User: The target is a monooxygenase from Actinomycetes: MKLSILDQVPLTEHAPTRSAALASGLALAHDADRLGYHRIWFAEHHNSQSFASAAPEMMTALALERTSTIRVGTGAILLPYYPAQKVSETMGLLSEVHPGRVDTGLGRAALNDPNYAAKIASLVQEFGANHPQPEGEPVGGIWVLGAGGSSAPLPGTLGAGYVHGHFLRPVGGEAATSAYREAAAQSGHTPHTVLAVRFVTAGTEERAHELAEALLLWRVRKDFGHDGPIPSTAAAASYQWSAQERARAQERSQALIVGTPATVRAQLLALAESHGADELMLNTLVNDPEDRLNAYQLIADCLID

The starting design is a 74-residue minibinder: MSEEEKLFQYLKENIGMSREQFDEAFGIAESGDTLAVKDFFEALNEDADDEEGIHEEFREFLRRHERIERNRRR

Where does it sit?

Advisor: The binder's loop at positions 46–52 reaches into a site lined by target Arg108, Gly146–Ser150, Leu168, Arg169, Arg198 and Arg219. Its third and fourth helices rest against target Lys222–Gly225, with the third also reaching Arg248 and Arg252. All structures and binding changes here are computed predictions, not experimental observations.

User: What does Asp49→Leu do in the binder's loop?

Advisor: Predicted affinity decreases sharply. Asp49 lies against target Leu168. Leucine keeps that contact, adds target Leu145 and Gly146, and forms a backbone hydrogen bond with target Arg108. However, binder Glu46 and Ala48 lose hydrogen bonds, so accommodating leucine may unsettle the loop. The start remains the reference, the best design so far.

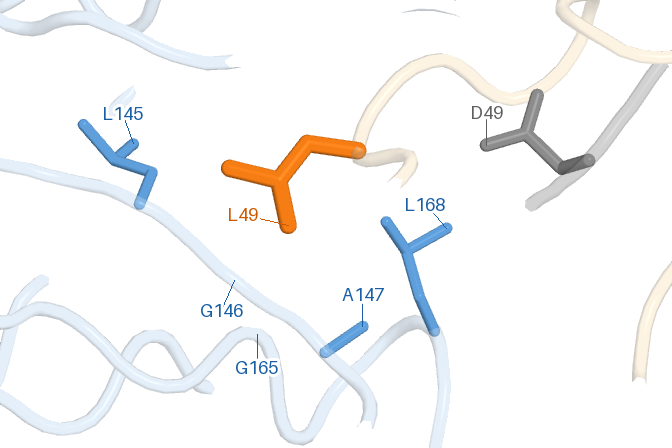
Asp49→Leu near target Leu145 and Leu168, with the old binder overlaid on the new pose, the old side chain gray, the new orange and target residues blue. Here and below, any dashes link polar atoms that lie close in one sampled model; the text goes by what most predictions agree on, which may be fewer bonds.

User: And Lys38→Phe, in the third helix?

Advisor: This variant ranks lower. Both side chains touch target Asp223, and phenylalanine removes a positive charge near target Arg219 and Arg252. Yet binder Glu46 loses contacts with target Gly148 and Gly149. The rigid ring may fit poorly enough to outweigh any relief from repulsion.

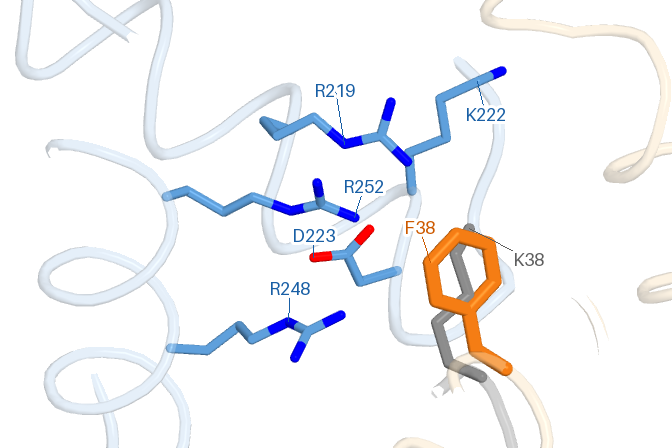
Lys38→Phe beside target Arg219, Asp223 and Arg252.

User: What about Asp47→Gln with Asp50→Glu?

Advisor: The pair is expected to reduce affinity greatly. In the reference, Asp47 forms a salt bridge with target Arg108 and hydrogen bonds to the target backbone at Ala147 and Gly148, while Asp50 pairs with target Arg219. The variant cannot be placed reliably. Longer side chains may overshoot these partners, but neither substitution can be blamed alone.

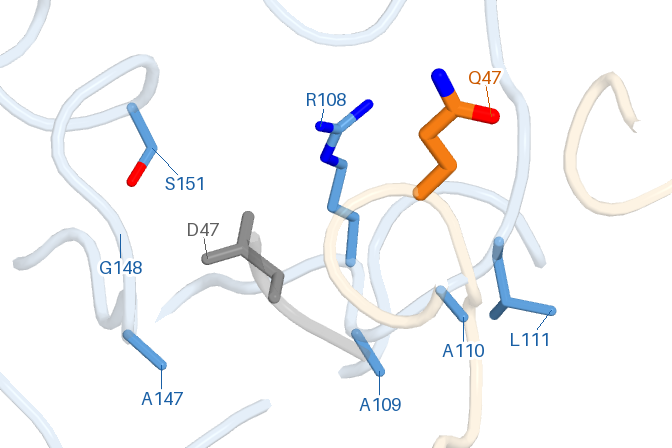
Asp47→Gln overlaid on the reference pose, near target Arg108, Ala147 and Gly148.

User: How do Ile15→Val and Glu52→Arg fare together?

Advisor: They rank far lower. Ile15, in the first helix, only grazes target Ala110, and the loop's Glu52 rests on target Leu168. The variant's binding position is uncertain, leaving its contacts unknown. Charge reversal in an arginine-rich site is a plausible cause, though it is not isolated.

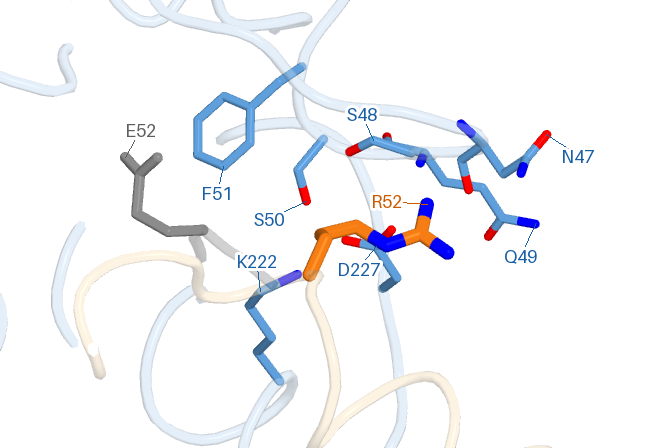
Glu52→Arg overlaid on the reference pose, near target Phe51, Lys222 and Asp227.

User: What happens with Ala43→Lys and Asp49→Ser?

Advisor: Predicted affinity increases, and both enter the reference. Position 43, in the third helix, has no stable target contact before or after. Ser49 trades target Leu168 for Gly107 and Leu145, and bonds to the backbone of target Arg108 through both its backbone and its hydroxyl. Binder Asp47 also takes over contacts with target Gly148–Ser150 as Glu46 loses some. A small polar residue may seat the loop better, although Lys43 could contribute.

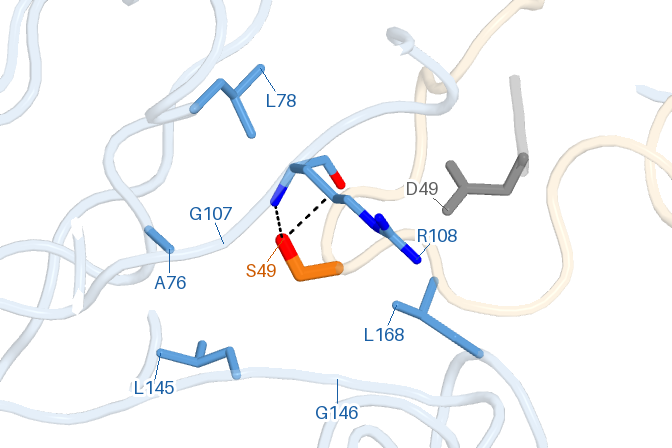
Asp49→Ser near target Gly107, Arg108 and Leu145, with the old binder overlaid on the new pose.

User: And Gly53→Glu, in the fourth helix?

Advisor: The predicted effect is strongly negative. Glycine hardly reaches target Ala109, whereas glutamate presses against it and Ala110. Binder Ser49 loses its backbone-to-backbone bond with target Arg108, and binder Glu51 leaves target Trp218, suggesting that the added bulk displaces the loop.

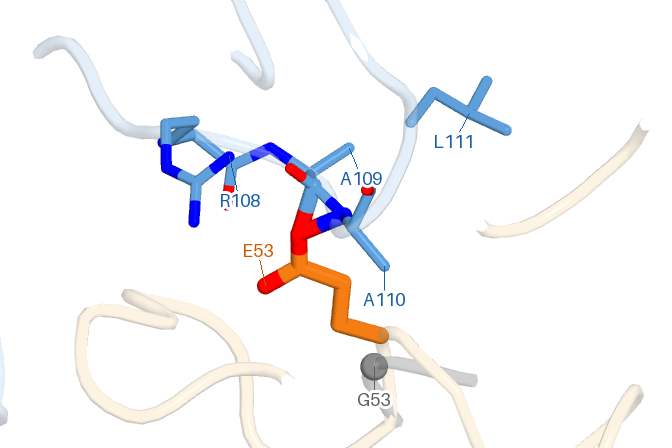
Gly53→Glu beside target Ala109 and Ala110.

User: What does Asp47→Gln do alone?

Advisor: It is expected to hurt badly. Asp47 now hydrogen-bonds to the target backbone at Ala147, Gly148, Gly149 and Ser151, and to the side chains of target Ser150 and Ser151. With glutamine, no dependable arrangement emerges. This cluster of hydrogen-bond donors probably suits a short carboxylate better than a longer, neutral amide.

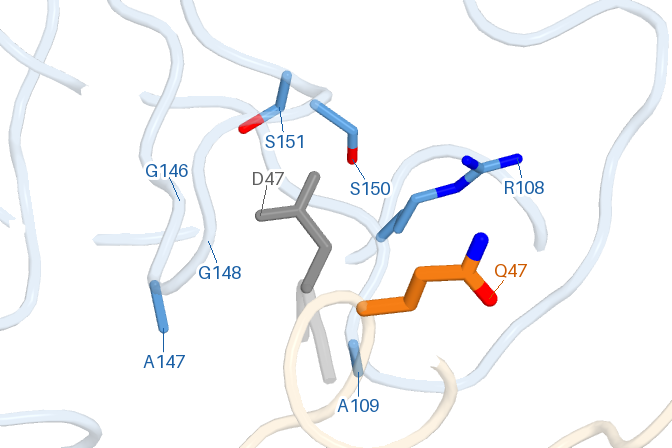
Asp47→Gln beside target Ala147, Gly148, Ser150 and Ser151.

User: How about His55→Glu, in the fourth helix?

Advisor: Predicted affinity decreases steeply. Histidine leans on target Lys222, but glutamate finds no lasting partner, despite its complementary charge. Binder Ser49 also loses its bonds to target Arg108. The ring's packing may matter more here than a potential salt bridge.

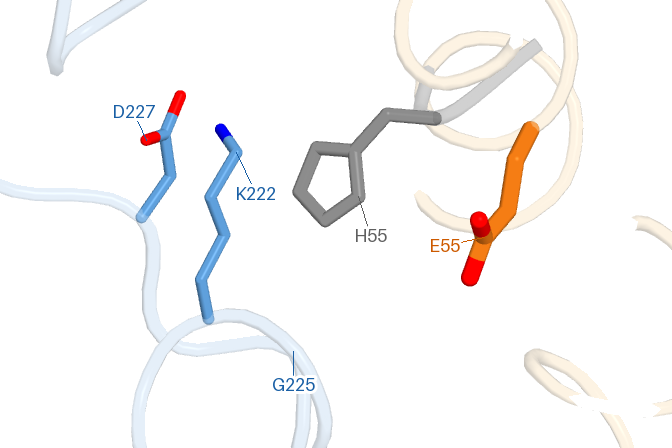
His55→Glu near target Lys222, Gly225 and Asp227.

User: And Asp47→Leu with Glu51→Met?

Advisor: This variant ranks far below the reference. Asp47 holds the target's glycine- and serine-rich loop, while Glu51 hydrogen-bonds to target Gln8 and forms salt bridges with target Arg198 and Arg219. Hydrophobic replacements cannot reproduce those interactions, which may explain why the modelled placement becomes unreliable.

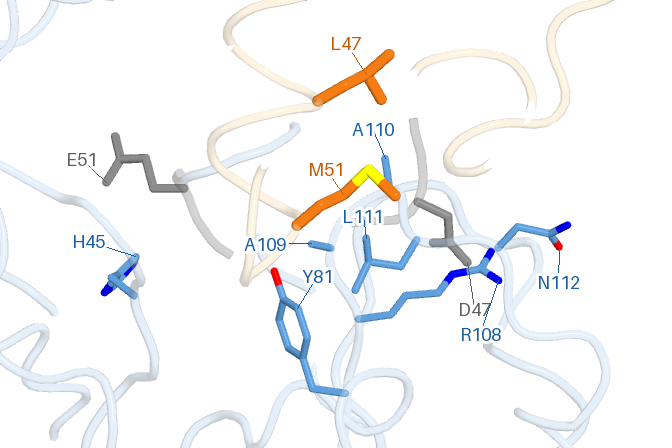
Asp47→Leu and Glu51→Met overlaid on the reference pose, with target His45, Arg108 and Ala109.

User: What about Asn14→Glu with Ala48→Ser?

Advisor: The pair is expected to enhance affinity, and both are carried forward. Position 14, in the first helix, only brushes target Leu111 either way. Ala48 makes glancing contacts, whereas binder Ser48 hydrogen-bonds to the backbone of target Arg108 and rests on Ala109. Binder Asp50 and His55 gain bonds to target His45 and His226, respectively. The new hydroxyl is a plausible explanation, but its effect is not separated from Glu14's.

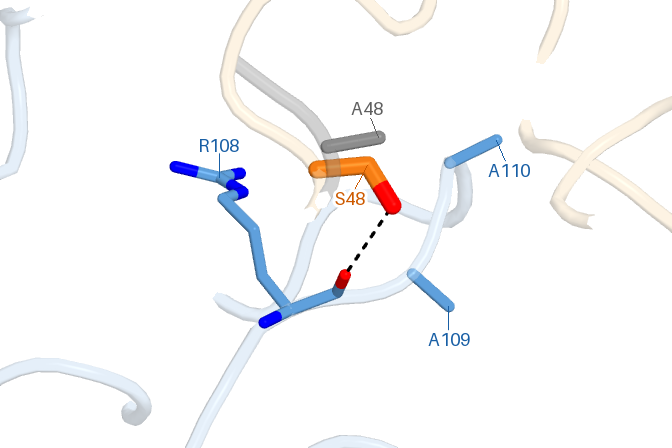
Ala48→Ser beside target Arg108, Ala109 and Ala110.

User: How does Asp47→Tyr fare?

Advisor: Predicted affinity decreases greatly. Aspartate's hydrogen bonds span target Ala147–Ser151, and the tyrosine variant has no trustworthy pose. As with glutamine, the likely problem is a larger, uncharged group where a compact acid fits.

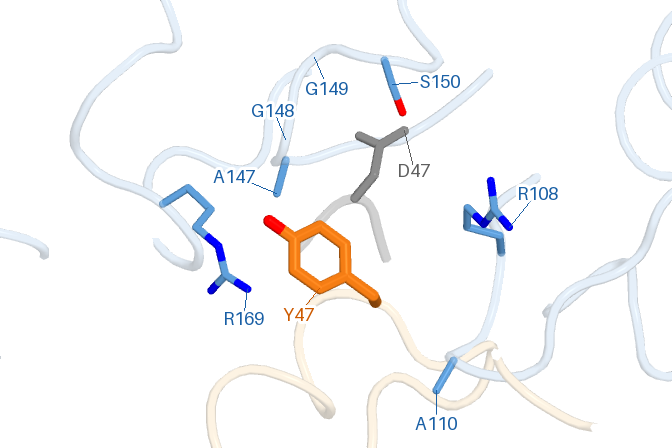
Asp47→Tyr overlaid on the reference pose, near target Ala147, Gly148 and Ser150.

User: And Glu46→Arg with Leu62→Ile?

Advisor: Their predicted effect is strongly negative. Arg46 keeps the backbone bond to target Gly148 and adds one to target Arg169. In the fourth helix, Leu62 skims target Phe224 and Gly225, while isoleucine makes no consistent contact. Binder His55 and Phe58 lose contacts too, so that helix may shift, though either substitution could be responsible.

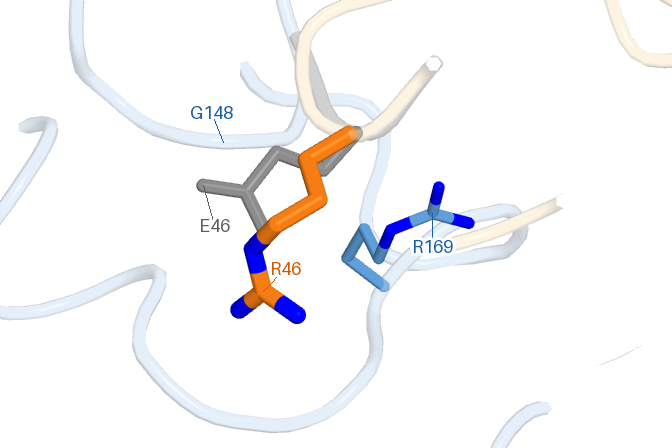
Glu46→Arg beside target Gly148 and Arg169.

User: What happens with Glu42→Lys and Glu46→Tyr?

Advisor: They are expected to hurt considerably. Glu42, in the third helix, forms a salt bridge with target Arg252, and Glu46 bonds through its backbone to target Gly148. The new contacts cannot be established. Lysine facing arginine suggests repulsion, but tyrosine's share is unknown.

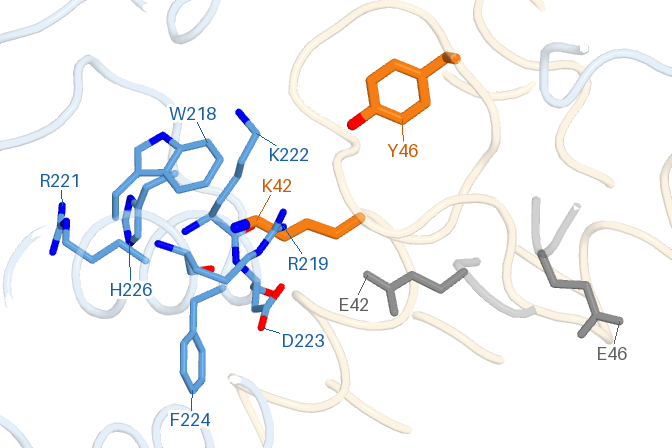
Glu42→Lys and Glu46→Tyr overlaid on the reference pose, with target Arg219, Lys222 and Asp223.

User: What does Glu51→Met do alone?

Advisor: It is expected to reduce affinity. Methionine still lies against target Leu168 but gives up the bond to target Gln8 and the salt bridges with Arg198 and Arg219. Packing alone apparently cannot replace the charge.

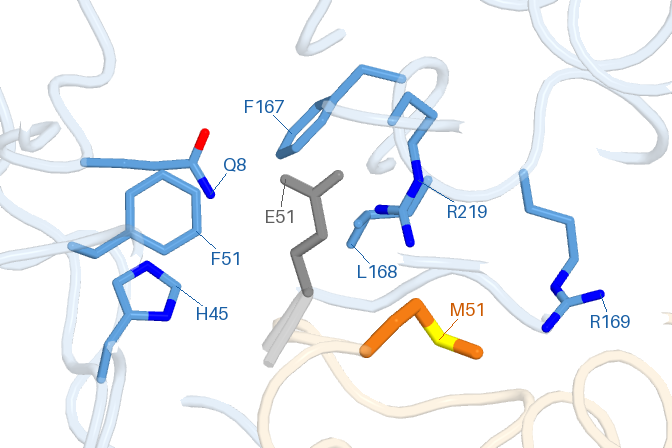
Glu51→Met near target Gln8, Leu168 and Arg219.

User: How about Ile15→Phe with Leu35→Val?

Advisor: That variant ranks much lower. Position 15 touches target Ala110 with either side chain. Leu35, in the third helix, spans target Asp223, Phe224, Gln244 and Arg248, whereas the shorter valine reaches only Phe224 and Arg248. Binder His55 and Arg59 also lose contacts. Reduced reach may be the cause, although the larger Phe15 could matter.

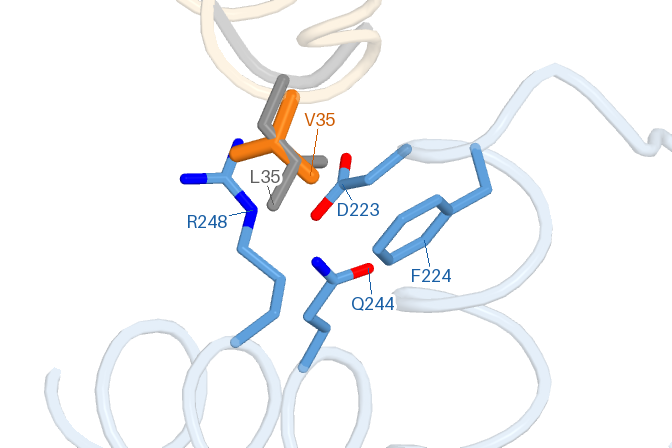
Leu35→Val beside target Asp223, Phe224, Gln244 and Arg248.

User: And Lys38→Met?

Advisor: This substitution is expected to help, and it joins the reference. Methionine keeps the contact with target Asp223 without placing a positive charge near target Arg219. Binder His55 switches its hydrogen bond from target His226 to Lys222, and binder Glu56 gains one to target Asn47, though binder Asp47 loses its bond to target Ala147. Since phenylalanine also removes the charge, methionine's slimmer, flexible shape may make the difference, but the two are tried in different references.

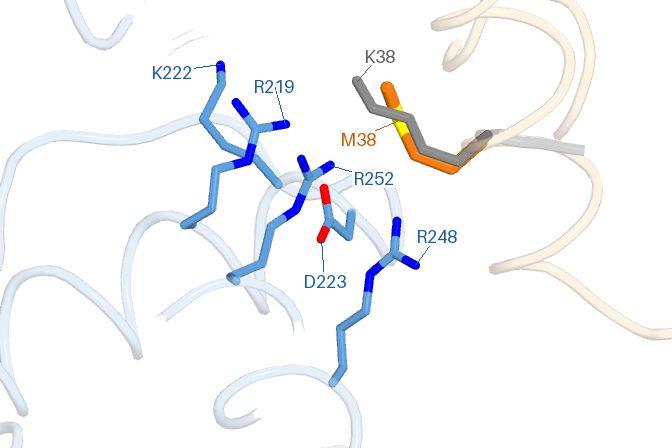
Lys38→Met beside target Arg219, Asp223 and Arg252.

User: Which design ranks highest overall?

Advisor: The one combining Asn14→Glu, Lys38→Met, Ala43→Lys, Ala48→Ser and Asp49→Ser, with predicted affinity far above the start's: MSEEEKLFQYLKEEIGMSREQFDEAFGIAESGDTLAVMDFFEKLNEDSSDEEGIHEEFREFLRRHERIERNRRR

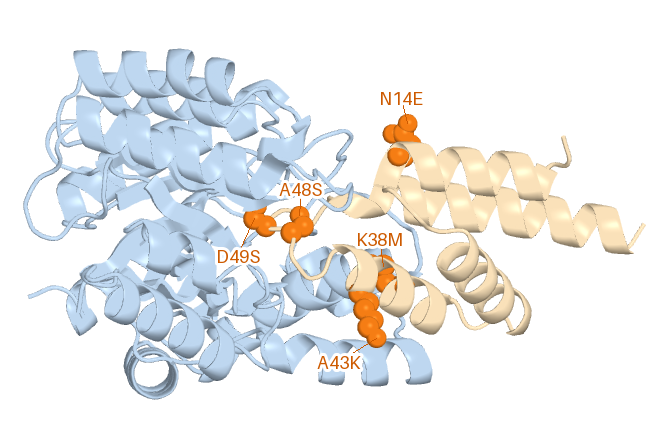
The final complex, with the target pale blue, the binder pale orange and side chains that differ from the start as orange spheres.

User: What does this target want from a binder?

Advisor: The predictions favor a closely fitted polar loop. Binder position 47 needs a short acid for the target loop around Ser150, and position 51 a glutamate for target Gln8, Arg198 and Arg219. Serines at 48 and 49 suit the backbone of target Arg108, although each arrives alongside another substitution.

On the binder's helices, the favored design has Leu35 reaching across target Phe224, a neutral, flexible Met38 against target Asp223, and Asp39 and Glu42 paired with target Arg248 and Arg252. The rings of binder His55 and Phe58 cover the target's Lys222–Gly225 stretch.

The predictions argue against larger neutral residues at 47, hydrophobic replacements at 49 or 51, phenylalanine at 38, and glutamate at 53 or 55. Positive charges at 42, 46 or 52 and a shorter side chain at 35 also look unfavorable, though only from paired substitutions. Added contacts seem worth little when they cost the loop its hydrogen bonds.